Supplementary Note: Residue-Level Substitutions in a Two-Helix Minibinder Against a Bacterial S1 Domain Protein

The target is an S1 RNA-binding domain-containing protein from a bacterium.

Target sequence: MLSPEQIIERAKKWENVFDLYDNQRPINVIVERKVKEGYIVKLKDLDLNGYLKTKKKLEIDQEVEAVIITANYLTKKIELKPANSKINEKKIFKILKKSKKNNIPIKAKILNVMNGGFEISVFGQRGFIPPSHIPKKISENLFSHIGKEYPVYILRVNKENILASLRQIE

Starting binder, the first template: KKKKKKKKKKKIAKIWYVAALYVFDIMEEVIKEMVEIVEEAEENGEIDEEEAEEIEEGLNKFGRELIKLELKLEEIYAKLQ

Predicted complex (target, then binder):
Amino acid sequence: MLSPEQIIERAKKWENVFDLYDNQRPINVIVERKVKEGYIVKLKDLDLNGYLKTKKKLEIDQEVEAVIITANYLTKKIELKPANSKINEKKIFKILKKSKKNNIPIKAKILNVMNGGFEISVFGQRGFIPPSHIPKKISENLFSHIGKEYPVYILRVNKENILASLRQIE
Amino acid sequence: KKKKKKKKKKKIAKIWYVAALYVFDIMEEVIKEMVEIVEEAEENGEIDEEEAEEIEEGLNKFGRELIKLELKLEEIYAKLQ
């Protein structure tokens, strides 16, 4: 039976895991041992173990930058893959293209104000919201929205450009 | 008199804060047992793989909400001190 302090510490660790997962933010992991189709790793600074799925040859104690692809709190299972994998990018772009086709909004984080519009992050990929696609209420104070997350509709997606809208697309 | 009432309220708040954390921890153990039941049901053919994955995804989302509540309770408790 955990103490109250241990319950809170566990909750803080897993909130960080879910933040990394939700934002697809990379984390460094340390290779501990070889297993089938990958490695058991330790998530640096979180003192949690995970499974790094990769065909790359890695050495024990090697530090690798990875992204969480599965996080299950109940089973305590964390699955990761190496950061900047081309396979990961292909899956992300498939999701974005499906979102565009079906007019389904996707969560985006406002990174900066640029050319009167927003530079955004969508699943860790850079994108842009043109000024004409920003509602008047938001455009009255553009800088106040930096760091905030909004549902956006995908206008265009390719490897070099993601264009999105804060306006619902008909 | 106001100081005595305020100290008594802080004691009561701590008791319920600790109790709430233990209740949530017990709830986590219950849903862990539910995951085992779902996995056994899949092995026995009582539900298919898609049904099992859907149920386990819902239980994981519930677990994420428990974590949020634990952290929110700590925040509220800290403000009452």

All structures and binding effects described here are computational predictions; none has been measured experimentally.

1. Relative to the template, the Leu21Met + Glu70Asp mutant is predicted to bind much worse. In the template, Leu21 on the binder's first helix rests against target Pro4, Ile7 and Ile8, while Glu70 on the second helix touches Ile7. The mutant yields no dependable pose, so its new contacts cannot be read. Asp is shorter than Glu and may reach Ile7 less well, but Met is also hydrophobic, and the contacts do not explain so large a loss. The starting design remains the template.

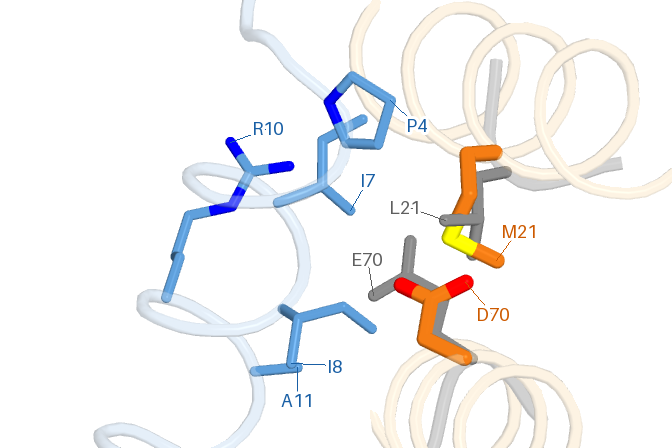
Close-up of Leu21Met + Glu70Asp, with the old side chains gray, the new ones orange and target residues Pro4, Ile7, Ile8, Arg10 and Ala11 blue. Only one of the repeated predictions is pictured each time, with dashes for its possible hydrogen bonds; only those that persist from model to model count as bonds in the text.

2. Checked in silico, Leu21Asn + Gly63Asp looks like a severe binder downgrade. Leu21 again starts against Pro4, Ile7 and Ile8; Gly63, on the second helix, only grazes target Tyr73. The model does not settle on a reliable placement for the mutant. A likely contributor is the polar Asn side chain, which suits a hydrophobic patch poorly, although the two substitutions are not separated. The template is unchanged.

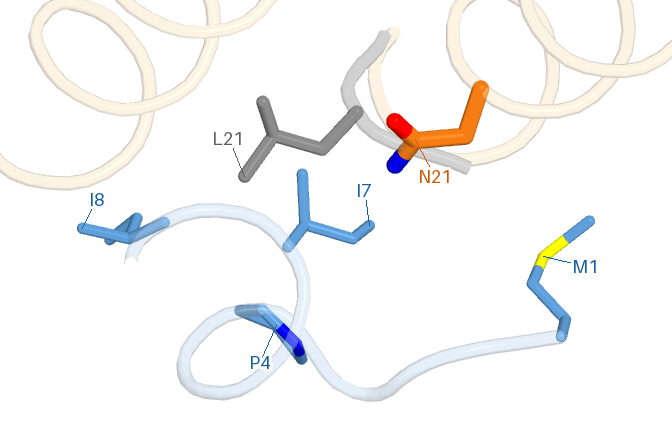
Close-up of Leu21Asn beside target residues Met1, Pro4, Ile7 and Ile8.

3. Bearing the Asp25Lys substitution, the binder is predicted to bind the target with roughly unchanged strength. Asp25, on the first helix, touches Ile7 and forms a salt bridge with target Arg10. Lys25 instead brings like charge close to Arg10. Elsewhere, binder Glu70 loses its contact with Ile7 and Glu74 its salt bridge with target Lys12, while the Tyr22 side chain gains a hydrogen bond to the backbone of target Leu2. That gain may offset part of the loss. The mutant is not carried forward.

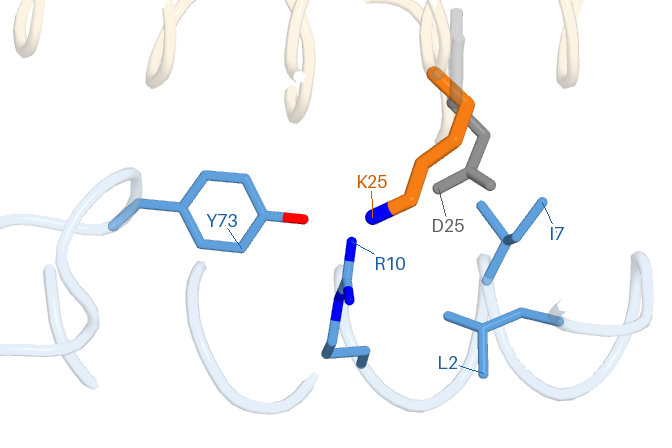
Close-up of Asp25Lys beside target residues Leu2, Ile7, Arg10 and Tyr73.

4. Flagging Glu28Phe + Arg64Thr: predicted to be far looser than the template. Glu28, on the first helix, pairs with Arg10 and both hydrogen-bonds to and rests against Tyr73. Arg64, on the second, lies against target Phe18 and forms a salt bridge with Asp22. No trustworthy pose emerges for the mutant. Neither Phe nor Thr carries a charge, so neither can replace the salt bridge lost at its position, which plausibly contributes. The template stays as it was.

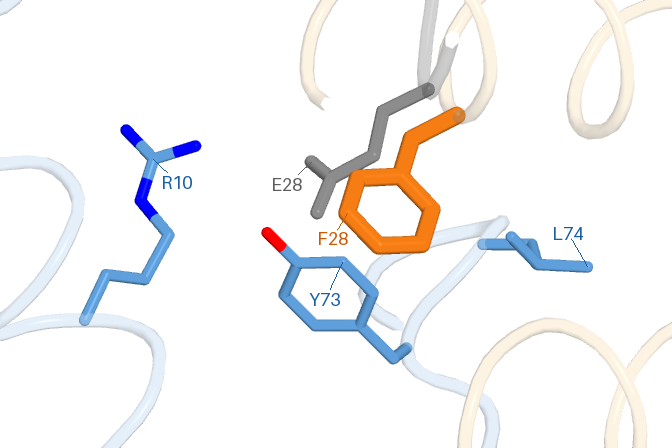
Close-up of Glu28Phe beside target residues Arg10, Tyr73 and Leu74.

5. When Arg64Ser is introduced into the template, binding to the target is predicted to be greatly weakened. This mutant tests position 64 alone. The small, neutral Ser can neither form the salt bridge with Asp22 nor cover Phe18 as Arg does, which probably accounts for much of the loss. The predicted complex is too uncertain to show what Ser64 touches. The substitution is dropped.

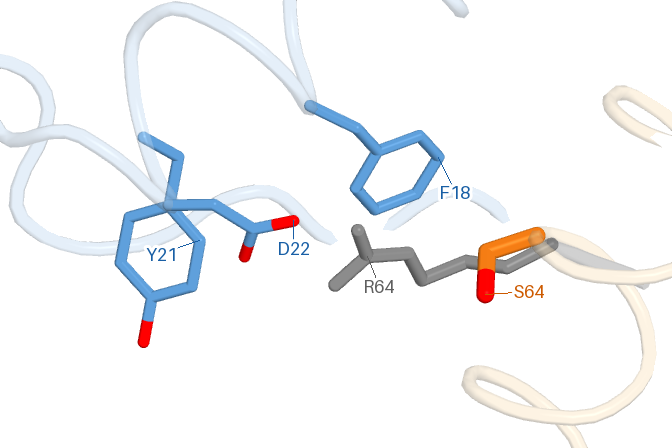
Close-up of Arg64Ser beside target residues Phe18, Tyr21 and Asp22.

6. Relative to the template, the Arg64Met mutant is predicted to bind much worse. Met is long and hydrophobic, so it could in principle still lie against Phe18, but it has no charge to offer Asp22. Taken with the Ser mutant, this suggests that the positive charge at position 64 matters, not merely the bulk. Again the pose is unreliable, and the starting design is retained as the template.

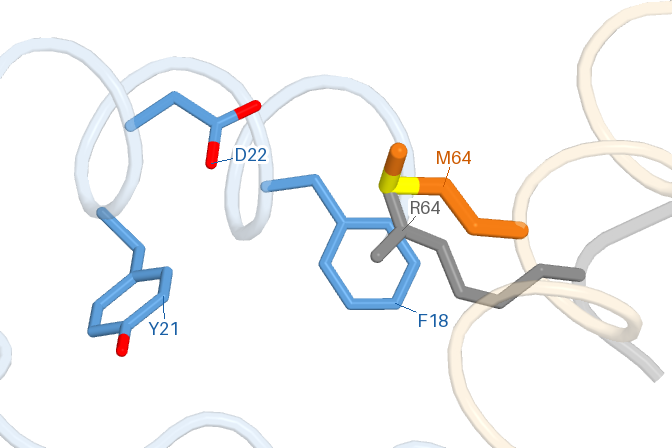
Close-up of Arg64Met beside target residues Phe18, Tyr21 and Asp22.

7. Checked in silico, Lys61Glu looks like a binder upgrade. Lys61, on the second helix, has no steady contact with the target. Glu61 forms a salt bridge with target Lys101. Other gains appear too: the Tyr22 side chain hydrogen-bonds to the backbone of Leu2, Lys32 reaches target Leu74, and Glu53 pairs with target Lys94. The simplest inference is that a negative charge suits this lysine-bearing part of the target better than a positive one. The mutant becomes the template.

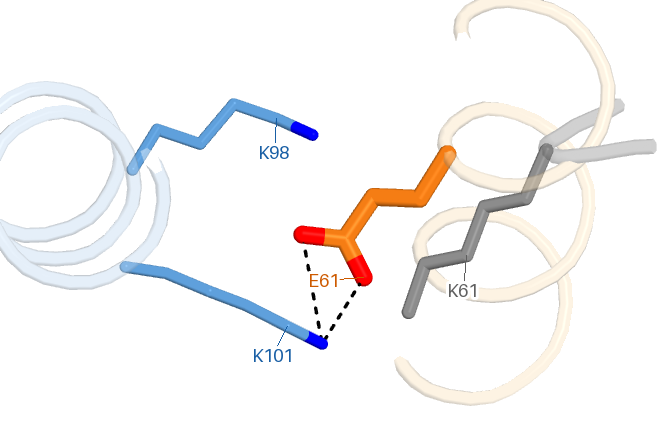
Close-up of Lys61Glu beside target residues Lys98 and Lys101.

8. Bearing Leu59Val + Leu71Ala, the binder is predicted to bind the target far less strongly. Both positions are on the second helix. Val59 rests against Leu74, which Leu59 only grazes. Leu71, however, covers Ala11, Lys12 and Glu15 of the target, and Ala71 merely brushes Glu15. The smaller side chain probably leaves that surface poorly filled. Binder Ile67 gains contact with Trp14 and Glu15, but the Glu61 salt bridge with Lys101 disappears. The Glu61 design remains the template.

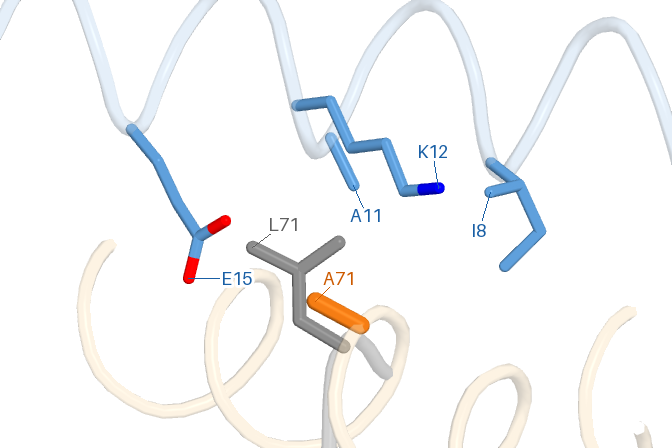
Close-up of Leu71Ala beside target residues Ile8, Ala11, Lys12 and Glu15.

9. Flagging Asp25His + Glu74Gln: predicted to be about as tight as the template. His25 exchanges the salt bridge with Arg10 for contact with Ile7. Gln74, on the second helix, keeps its place against Ile8 but gives up the salt bridge with Lys12. Glu28 also loses its pairing with Arg10 and target Lys76, and Ile67 its contact with Phe18, while Leu21 gains Ile7. Retained and added hydrophobic contacts may compensate for the lost charge pairs. The mutant is not adopted.

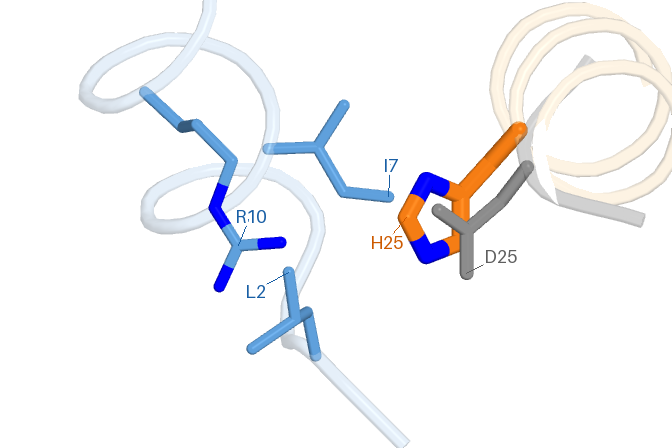
Close-up of Asp25His beside target residues Leu2, Ile7 and Arg10.

10. When Leu66Gly + Glu74Tyr is introduced into the template, binding to the target is predicted to be severely weakened. Leu66, on the second helix, has no steady target contact; Glu74 sits against Ile8 and pairs with Lys12. No dependable pose is obtained. Gly is flexible and tends to destabilize helices, so the harm may arise within the binder itself, though Tyr74 cannot be excluded as a cause. The template is kept.

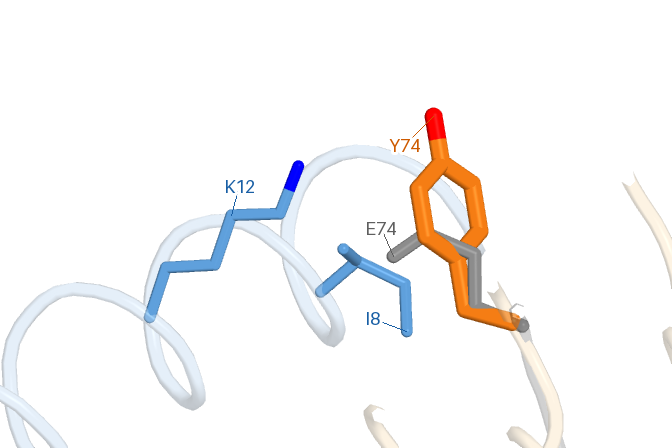
Close-up of Glu74Tyr, laid onto the earlier design's pose, beside target residues Ile8 and Lys12.

11. Relative to the template, the Ile31Leu + Glu70Lys mutant is predicted to bind better. On the first helix, Leu31 maintains the contact with Leu74 that Ile31 makes. On the second, Glu70 only skims the target, whereas Lys70 lies firmly against Ile7 and Ala11, despite like charge near Arg10. The longer Lys side chain may provide that extra contact, but the two substitutions are not tested apart. The Glu28 salt bridge with Lys76 is lost. This mutant is the new template.

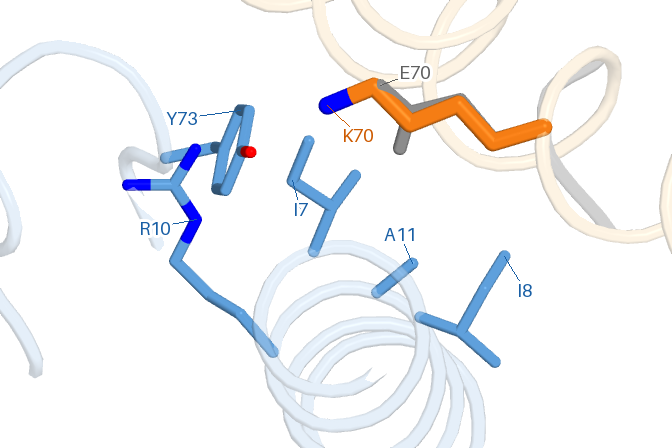
Close-up of Glu70Lys beside target residues Ile7, Ile8, Arg10, Ala11 and Tyr73.

12. Checked in silico, Leu21Lys + Glu28Leu looks like a marked binder downgrade. Leu21 now rests against Pro4 and Ile8, and Glu28 retains its salt bridge with Arg10 and its hydrogen bond to Tyr73. The pair places a charge where the surface is hydrophobic and a hydrophobic group where charge pairing occurs, a plausible reason for the loss. The model gives no reliable pose, and the shares of the two substitutions stay unknown. The template does not change.

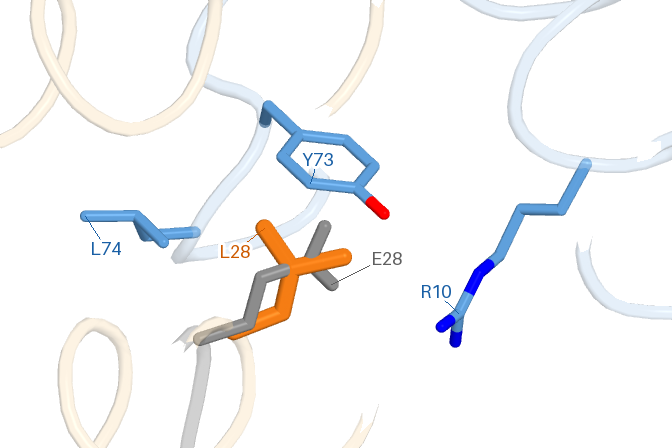
Close-up of Glu28Leu, laid onto the earlier design's pose, beside target residues Arg10, Tyr73 and Leu74.

13. Bearing the Lys10Arg substitution, the binder is predicted to bind the target with about the same strength. Position 10, near the start of the first helix, makes no steady target contact with either side chain. Both are positively charged, so little change is expected. The template is retained.

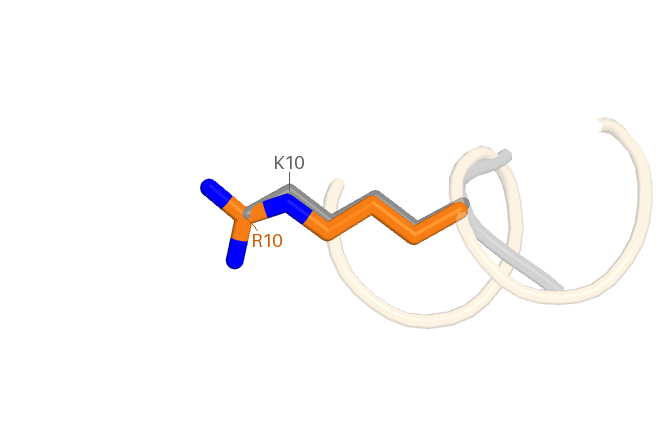
Close-up of Lys10Arg, with no target residue near enough to be drawn.

14. Flagging Val18Thr: predicted to be close to indistinguishable from the template. Val18, on the first helix, rests against Pro4, and so does Thr18. The two side chains are similar in size, which may be why the exchange is tolerated. The Glu61 salt bridge, now made with target Lys98, is absent in this mutant, without clear cost. The substitution is not carried forward.

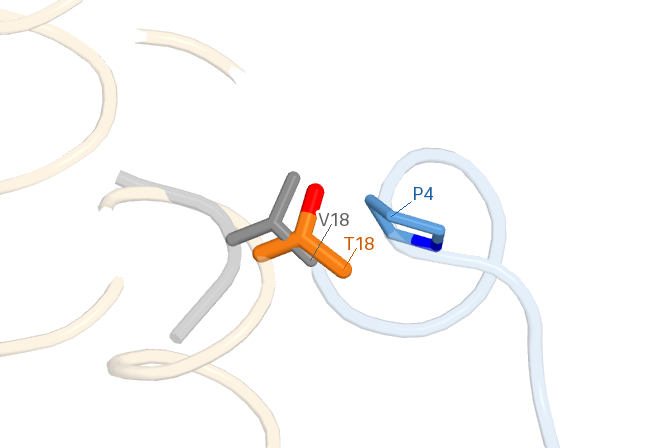
Close-up of Val18Thr beside target residue Pro4.

15. When Glu28Ala + Ile67Thr is introduced into the template, binding to the target is predicted to be greatly weakened. Ala28 loses the salt bridge with Arg10 and the hydrogen bond to Tyr73, and just grazes Tyr73 and Leu74. On the second helix, Ile67 covers Ala11, Phe18 and Tyr73; Thr67 reaches only Ala11. Smaller side chains at both positions probably leave the interface thinner, with the blame undivided. The previous template stands.

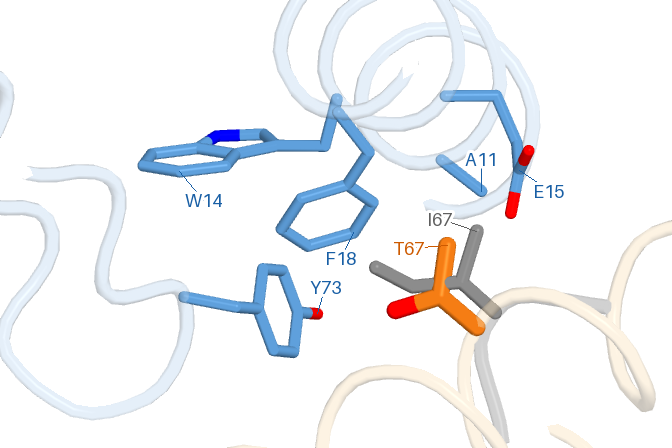
Close-up of Ile67Thr beside target residues Ala11, Trp14, Glu15, Phe18 and Tyr73.

16. Relative to the template, the Tyr22Leu + Glu61Met mutant is predicted to bind worse. Tyr22, on the first helix, rests against Met1 and Ile7, and its side chain hydrogen-bonds to the backbone of Leu2. Leu22 keeps only Met1. Met61 touches target Asn102 but cannot pair with Lys98 as Glu61 does. The loss of polar and charged interactions is a reasonable explanation, though the substitutions are not resolved individually. The template is unchanged.

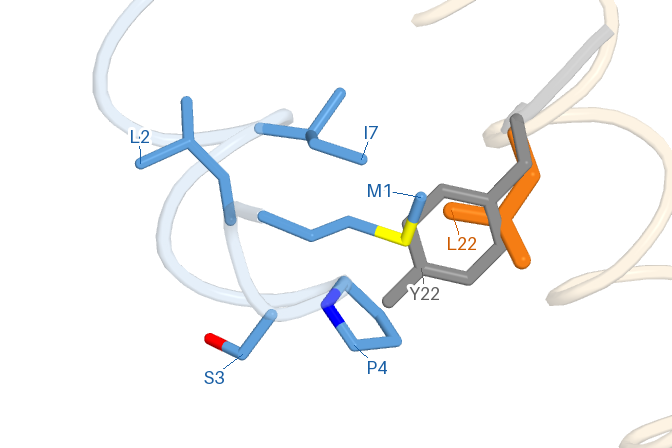
Close-up of Tyr22Leu beside target residues Met1, Leu2, Ser3, Pro4 and Ile7.

17. Checked in silico, Asp25Glu + Val35Thr looks like a binder upgrade. Glu25 preserves both the contact with Ile7 and the salt bridge with Arg10. Thr35, farther along the first helix, only skims Leu74 and target Thr75, where Val35 sits firmly against Leu74. Lys32 also withdraws from Leu74, Arg10 and Lys76. These contacts do not explain the predicted gain, and neither substitution can be credited alone. The mutant replaces the template.

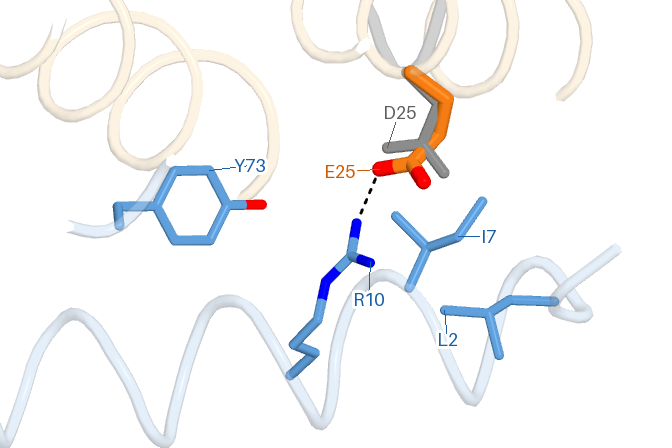
Close-up of Asp25Glu beside target residues Leu2, Ile7, Arg10 and Tyr73.

This last mutant is the overall best, predicted to bind far more strongly than the starting design. It combines Asp25Glu, Ile31Leu, Val35Thr, Lys61Glu and Glu70Lys.

Final binder: KKKKKKKKKKKIAKIWYVAALYVFEIMEEVLKEMTEIVEEAEENGEIDEEEAEEIEEGLNEFGRELIKLKLKLEEIYAKLQ

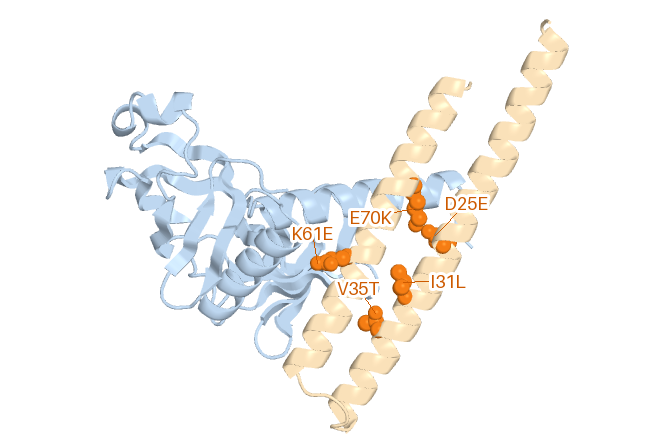
The whole final complex, with the target pale blue, the binder pale orange and the side chains that differ from the start shown as orange spheres.

What this target wants from a binder, as far as the predictions go, is a hydrophobic core framed by matched charges. The clearest requirement is Arg64, beside Phe18 and Asp22: Ser and Met, each tested there alone, are both predicted to weaken binding greatly. A negative charge at position 61, facing the target's lysines, is also favored on its own evidence.

Other lessons are less certain because substitutions came together. The predictions favor keeping Leu21 against Pro4 and Ile8, Glu28 near Arg10 and Tyr73, and bulky hydrophobic Ile67 and Leu71 along the second helix; every mutant altering these positions is ranked much worse. Tyr22 appears worth keeping for its contacts with the target's first residues, and Lys70, which arrived with Leu31, appears suited to Ile7. Positions 10 and 18 tolerate similar side chains, and position 25 accepts Lys, or His alongside Gln74, without clear predicted cost. The predictions advise against putting polar or charged groups at position 21, trimming the hydrophobic side chains that line the second helix, or removing the charge at position 64.